# Recognizing the edge of a bacterial copper chaperone

A surface that mixes charged side chains, small hydrophobic patches and exposed backbone poses a difficult chemical problem: a binder must cover the nonpolar parts while finding partners for the polar groups it buries. The target here, a copper chaperone from Actinomycetota (possibly one domain of it), offered such a surface along a helix and a neighbouring strand. All structures and outcomes below were computed, and none was measured in an assay.

Target sequence: MHGRRALSADRHPVEPGPVFDGAPVSSAPMALRSETLHISGIRCERCVNRLAAALRGHEGLESANANLMGQVTVEFDDEQTSRDELVTAMAKSGFREI

Starting minibinder, 88 residues: MEIDEKEIEKEAEKILDKYGRKEKYLDKIEKDIKKWLKKKYPDYKVLGASAEKNEDGKGVLEINMIPKDKPPDFIKAEWFEFDIELED

Structure prediction before any mutation:
Amino acid sequence: MHGRRALSADRHPVEPGPVFDGAPVSSAPMALRSETLHISGIRCERCVNRLAAALRGHEGLESANANLMGQVTVEFDDEQTSRDELVTAMAKSGFREI
Amino acid sequence: MEIDEKEIEKEAEKILDKYGRKEKYLDKIEKDIKKWLKKKYPDYKVLGASAEKNEDGKGVLEINMIPKDKPPDFIKAEWFEFDIELED
Repeated sequence: MHGRRALSADRHPVEPGPVFDGAPVSSAPMALRSETLHISGIRCERCVNRLAAALRGHEGLESANANLMGQVTVEFDDEQTSRDELVTAMAKSGFREI
Repeated sequence: MEIDEKEIEKEAEKILDKYGRKEKYLDKIEKDIKKWLKKKYPDYKVLGASAEKNEDGKGVLEINMIPKDKPPDFIKAEWFEFDIELED
């Protein structure tokens, strides 16, 4: 018998600990989806602040950053939102995908 | 250094008063606020600072800033929103 059984590279279903005092776990260890969007109209700090306001509080959005070239990289939980929902939110504030 | 939201509000009110709280000076008010923020918090970058009259006719000041060593992530940045009184 091997002294270590945890050598399977596949994740096995459970057993990180003996604590089964089952607090309801809400945050699944889901993969965040990362997308880079090309957005028109990002030319000034006022535009960045309006974009931030358009996305602030969007359920499922984990991070958003932009560069001066109009690229917006978003990380989101695809169980709570989607690329298309984020694009729609930005479009409502006048920021269109190119 | 830790951001003191009440200190920011106090300075913003002082800058508003400097310009008579006039809507026509909002661009100058924004510039002065950004200047003060950069001086007060040199380890941060200001991602956005805007003072606008919203659709209710009330003034709103919004500030978004993040440590310089972080990507410009405006979801994870410090966000501050203040209602401001404007004379018109």

The starting design served as the first lead. Its second helix and second strand faced target E45, R46, N49 and R50, while its loop at positions 72–76 ran along target residues 62–66. Every edit was made in the binder.

## Trial 1: F74L

Loop residue F74 lay against target V48, L51, A52, L55, A64, N65 and A66. With leucine there, the modelled interaction was about as strong as before, and the lead stayed. L74 reached only target L51, A52 and A64 but kept the backbone hydrogen bond to A64, suggesting that the ring's wider coverage was dispensable.

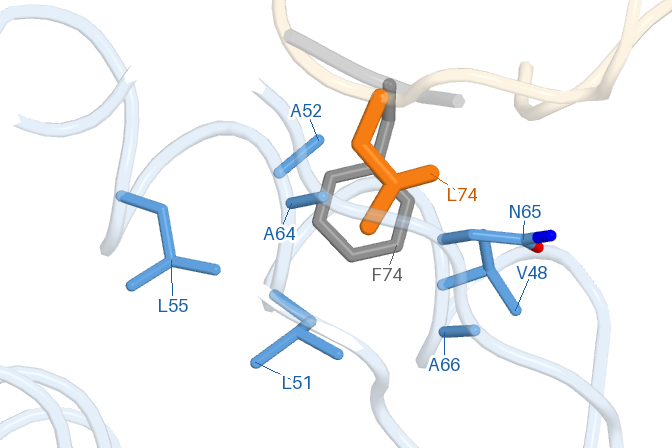
F74L beside target V48, L51, A52, L55 and A64, with the old side chain gray, the new one orange and target residues blue. Dashes in these pictures mark polar contacts in a single prediction; the text counts only contacts that most of the models share.

## Trial 2: K76Q

In the same loop, K76 rested on target E62 and S63. Glutamine made no appreciable difference to the modelled interaction and was not kept. The pose shifted, and Q76 hydrogen-bonded to the backbone of target E62. A positive charge seemed unnecessary here.

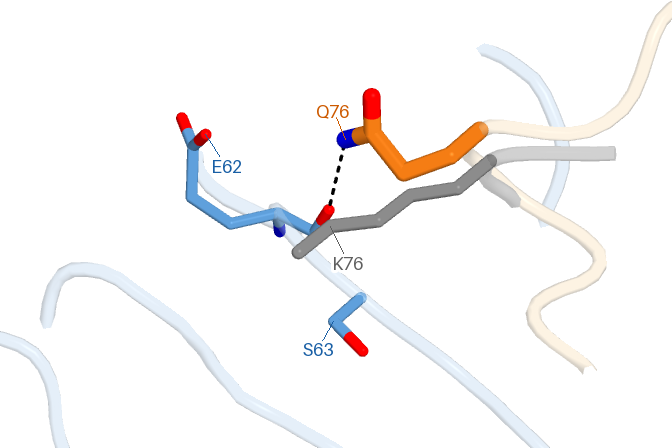
K76Q with target E62 and S63.

## Trial 3: D27N

D27, on the second helix, formed a salt bridge with target R46. The modelled interaction held steady, so the lead did not change. N27 hydrogen-bonded to the same arginine, and this neutral contact apparently sufficed.

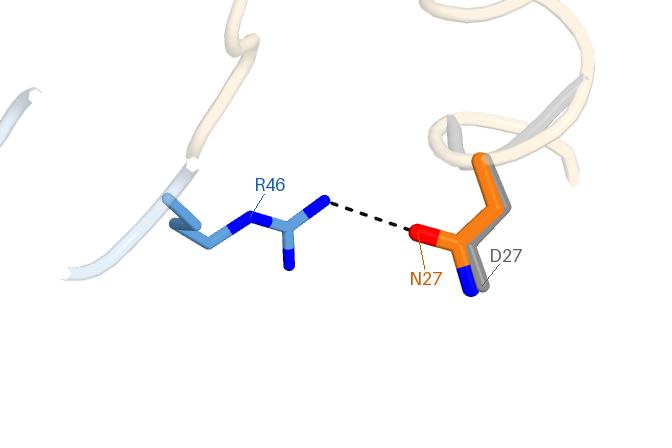
D27N with target R46, the old binder overlaid on the new pose.

## Trial 4: D73L

Loop residue D73 touched target S63 and hydrogen-bonded to the backbone of A64. Leucine weakened the modelled interaction and was rejected. No reliable pose emerged; a hydrocarbon side chain probably suited this polar strand edge poorly.

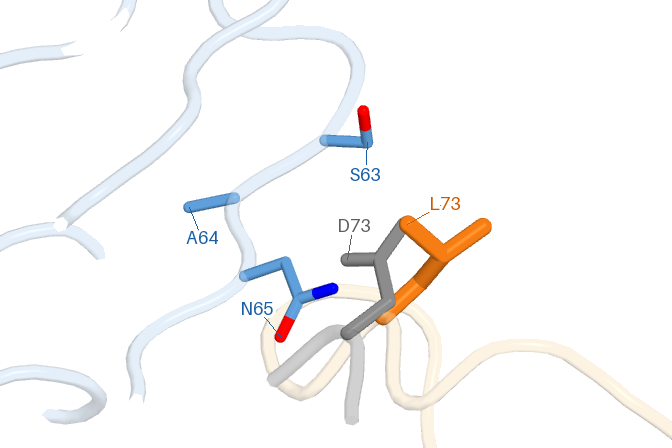
D73L with target S63, A64 and N65.

## Trial 5: E30N

E30 supplied the second helix's other salt bridge to target R46. The modelled interaction was essentially unchanged, and the edit was set aside. N30 had no persistent target contact, but D27 remained and a salt bridge appeared between binder E62 and target R56, perhaps compensating.

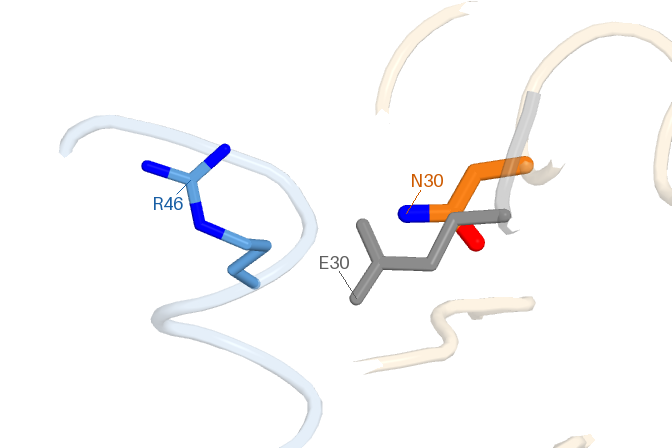
E30N with target R46.

## Trial 6: L47H

L47, in a loop before the second strand, only grazed target E45 and V48. The modelled interaction got weaker with histidine, and the lead stood. The variant had no dependable pose, and such faint original contacts do not explain the loss.

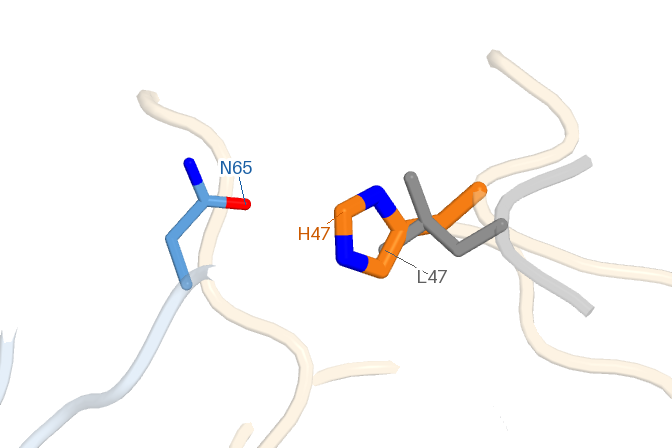
L47H with target N65.

## Trial 7: V46R

V46, on the first strand, made marginal contact with target E45. Arginine gave a weaker modelled interaction and was dropped. The complex could not be placed with confidence. Although arginine can pair with glutamate, replacing a strand-favoring valine may have disturbed the binder's own structure.

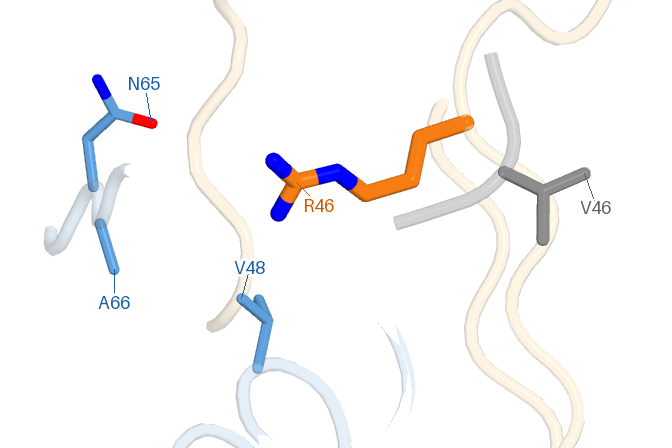
V46R with target V48, N65 and A66.

## Trial 8: D27W+F74I

These edits replaced D27, the helical partner of target R46, and F74, which covered the hydrophobic patch around target A52. Together they weakened the modelled interaction, and neither was retained. The pose was uncertain. Both positions had tolerated other substitutions, so tryptophan's bulk, isoleucine's branching near the backbone, or both could have been responsible.

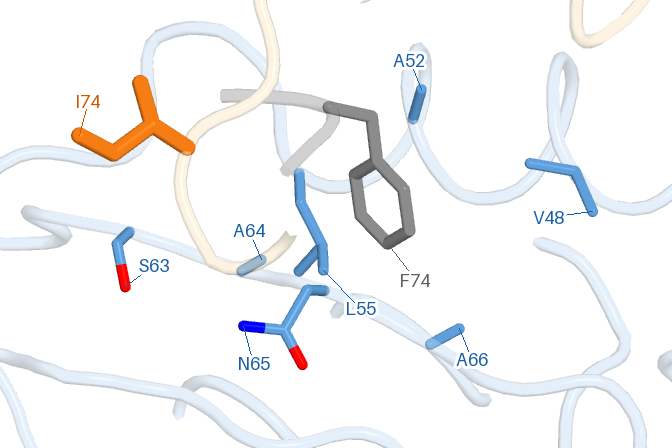
F74I with target V48, A52, L55 and S63–A66, the variant overlaid on the earlier design's pose.

## Trial 9: I75F

Loop residue I75 nestled against target L55, L61, S63 and A64. The modelled interaction weakened, so isoleucine stayed. Phenylalanine yielded no trustworthy pose, possibly because its rigid ring did not fit a space suited to an aliphatic chain.

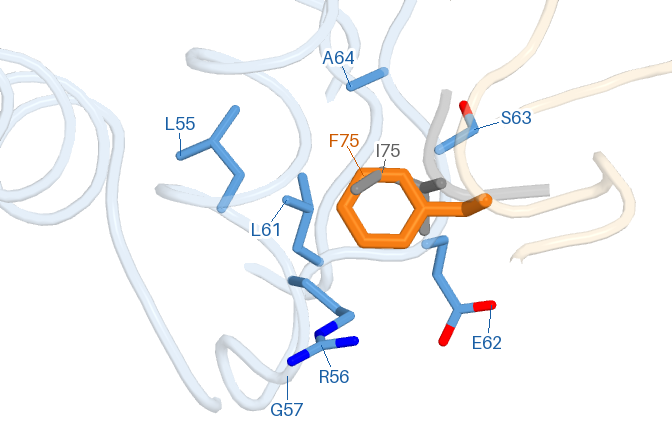
I75F with target L55, R56, L61, S63 and A64.

## Trial 10: S50G+F74L

S50, on the second strand, hydrogen-bonded to target N49, while F74 covered the hydrophobic patch. The modelled interaction got stronger, and this pair entered the current lead.

G50 only brushed target E45, R46 and N49, but its neighbours A49 and A51 gained backbone hydrogen bonds to target E45 and R46, respectively. Binder E62 paired with target R56. L74 touched target L51 and A52 and kept its backbone bond to A64. Removing the serine side chain may have let the strand approach more closely. However, F74L alone had been neutral and S50G was not tested alone, so the gain may have required both.

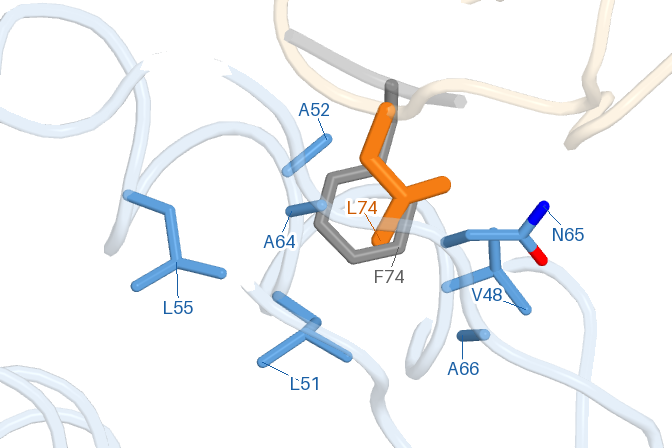
F74L with target V48, L51, A52, L55 and A64–A66.

## Trial 11: P72N

In the current lead, loop residue P72 lightly touched target A64, N65 and A66. Asparagine made the modelled interaction much weaker and was discarded. No convincing pose remained. Proline's restricted backbone may have held the following residues in position, a role that its sparse contacts would not reveal.

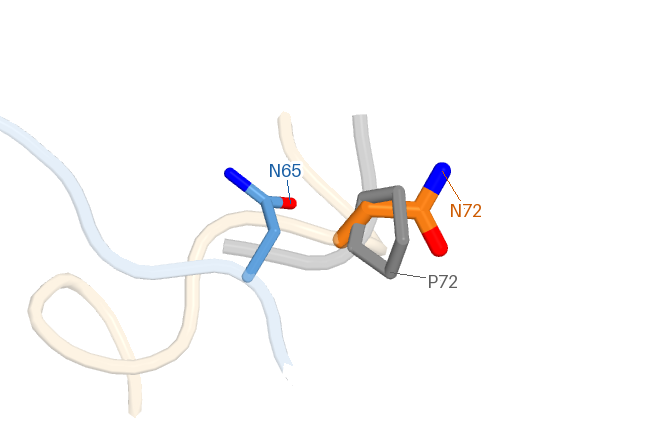
P72N with target N65.

## Trial 12: G50K+W79Y

G50 skimmed target E45, R46 and N49, and W79, on the fourth strand, leaned on target R56. The modelled interaction weakened sharply, and the lead was retained. No pose was well defined. Lysine might have crowded the strand's approach and repelled the target's arginines, or tyrosine might have packed less well; the paired edits could not be separated.

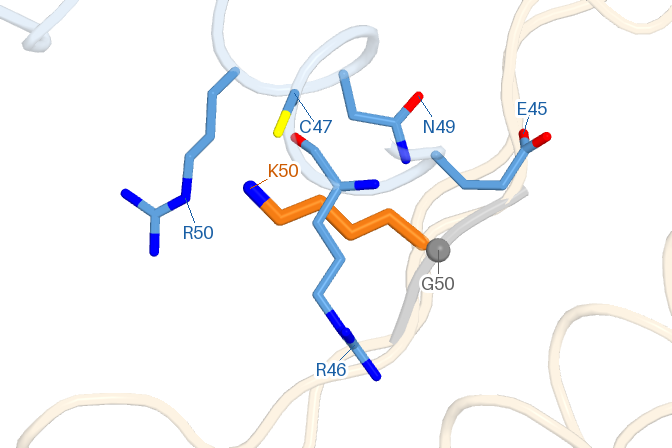
G50K with target E45, R46, C47, N49 and R50, the variant overlaid on the earlier design's pose.

## Trial 13: A49G

Loop residue A49 hydrogen-bonded through its backbone to target E45. A far weaker modelled interaction ruled out glycine. The variant lacked a reliable pose. Glycine can make the same bond, but three consecutive glycines at binder positions 48–50 probably left the segment too flexible.

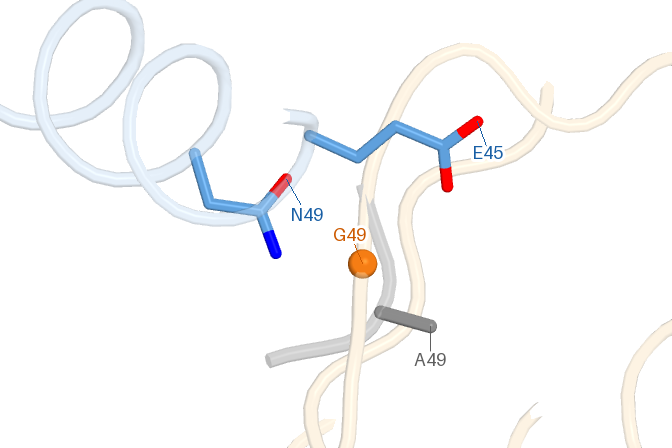
A49G with target E45 and N49.

## Trial 14: G48S

G48, in the same loop, was barely in contact with target E45, V48 and N49. Serine strengthened the modelled interaction and was carried forward. S48 packed against target V48 and hydrogen-bonded to N49, so a small polar side chain plausibly filled unused space. Binder E5 and E9 also gained contacts with the target's N-terminal tail, while A51 lost its bond to target R46.

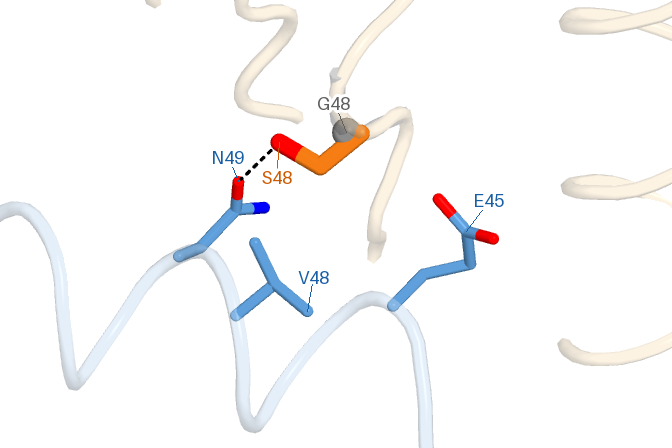
G48S with target E45, V48 and N49, the old binder overlaid on the new pose.

## Trial 15: K76Y

K76 now hydrogen-bonded to the backbone of target E62. With tyrosine the modelled interaction became much weaker, and lysine was kept. The pose could not be established. Since glutamine had been tolerated earlier, the bulky ring was a likelier cause than the lost charge.

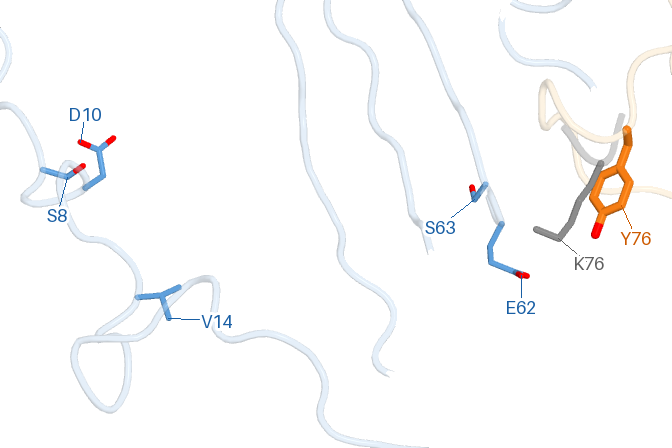
K76Y with target E62 and S63 and the more N-terminal S8, D10 and V14.

## Trial 16: N64P

Binder N64, on the third strand, hydrogen-bonded to target N49 and R56. The modelled interaction grew stronger, and proline joined the lead. P64 scarcely touched target N49, but the pose shifted: W79 settled against target N49 and A52, L74 reached target N65, and E5 lost its contacts with the tail. The improved packing may have outweighed the lost hydrogen bonds.

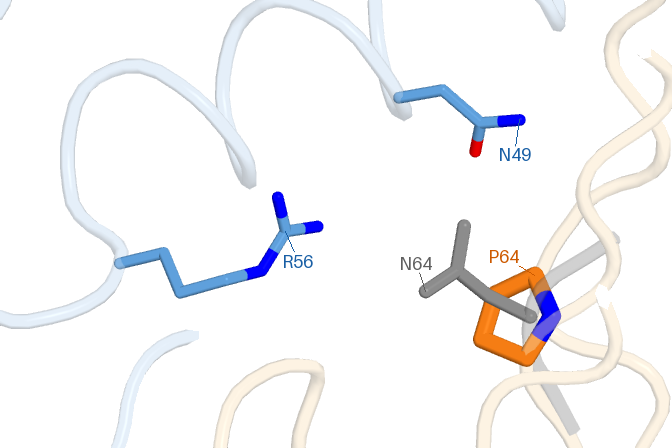
N64P with target N49 and R56.

## What this target wants from a binder

The best design combined G48S, S50G, N64P and F74L. Its modelled interaction was far stronger than that of the starting design, and its interface was predicted with confidence.

Final sequence: MEIDEKEIEKEAEKILDKYGRKEKYLDKIEKDIKKWLKKKYPDYKVLSAGAEKNEDGKGVLEIPMIPKDKPPDLIKAEWFEFDIELED

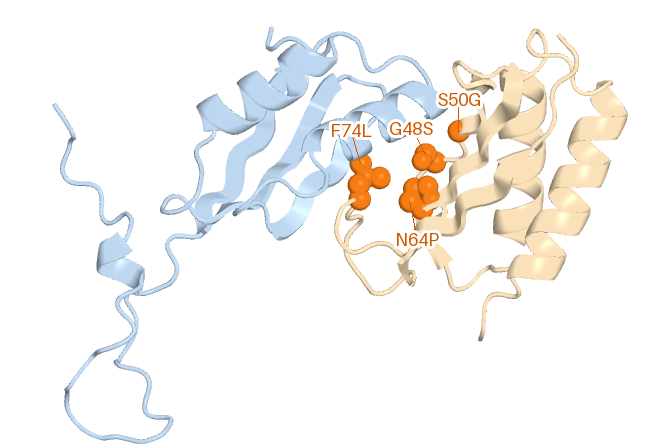
The final complex, with the target pale blue, the binder pale orange and side chains that differ from the start as orange spheres.

Along the target's strand, the predictions favor a binder loop with proline at 72, polar aspartate at 73, leucine or phenylalanine at 74, isoleucine at 75, and a flexible polar residue at 76. This loop hydrogen-bonds to the backbone of target E62 and A64 while covering target V48, A52 and L61.

Against the target's helix, they favor small residues at binder positions 48–50: serine to meet target N49, alanine with its backbone bonded to target E45, and glycine, which was introduced alongside L74. Proline at binder position 64 is favored too, in a pose where W79 covers target N49 and A52. Around this core, binder D27 and E30 pair with target R46, K34 with target E45, and E52 with target R50, although either acid facing R46 could be replaced singly by asparagine.

The predictions argue against aromatic rings at binder positions 75 and 76, leucine at 73, histidine at 47, arginine at 46, and likely sources of flexibility such as glycine at 49 or asparagine at 72.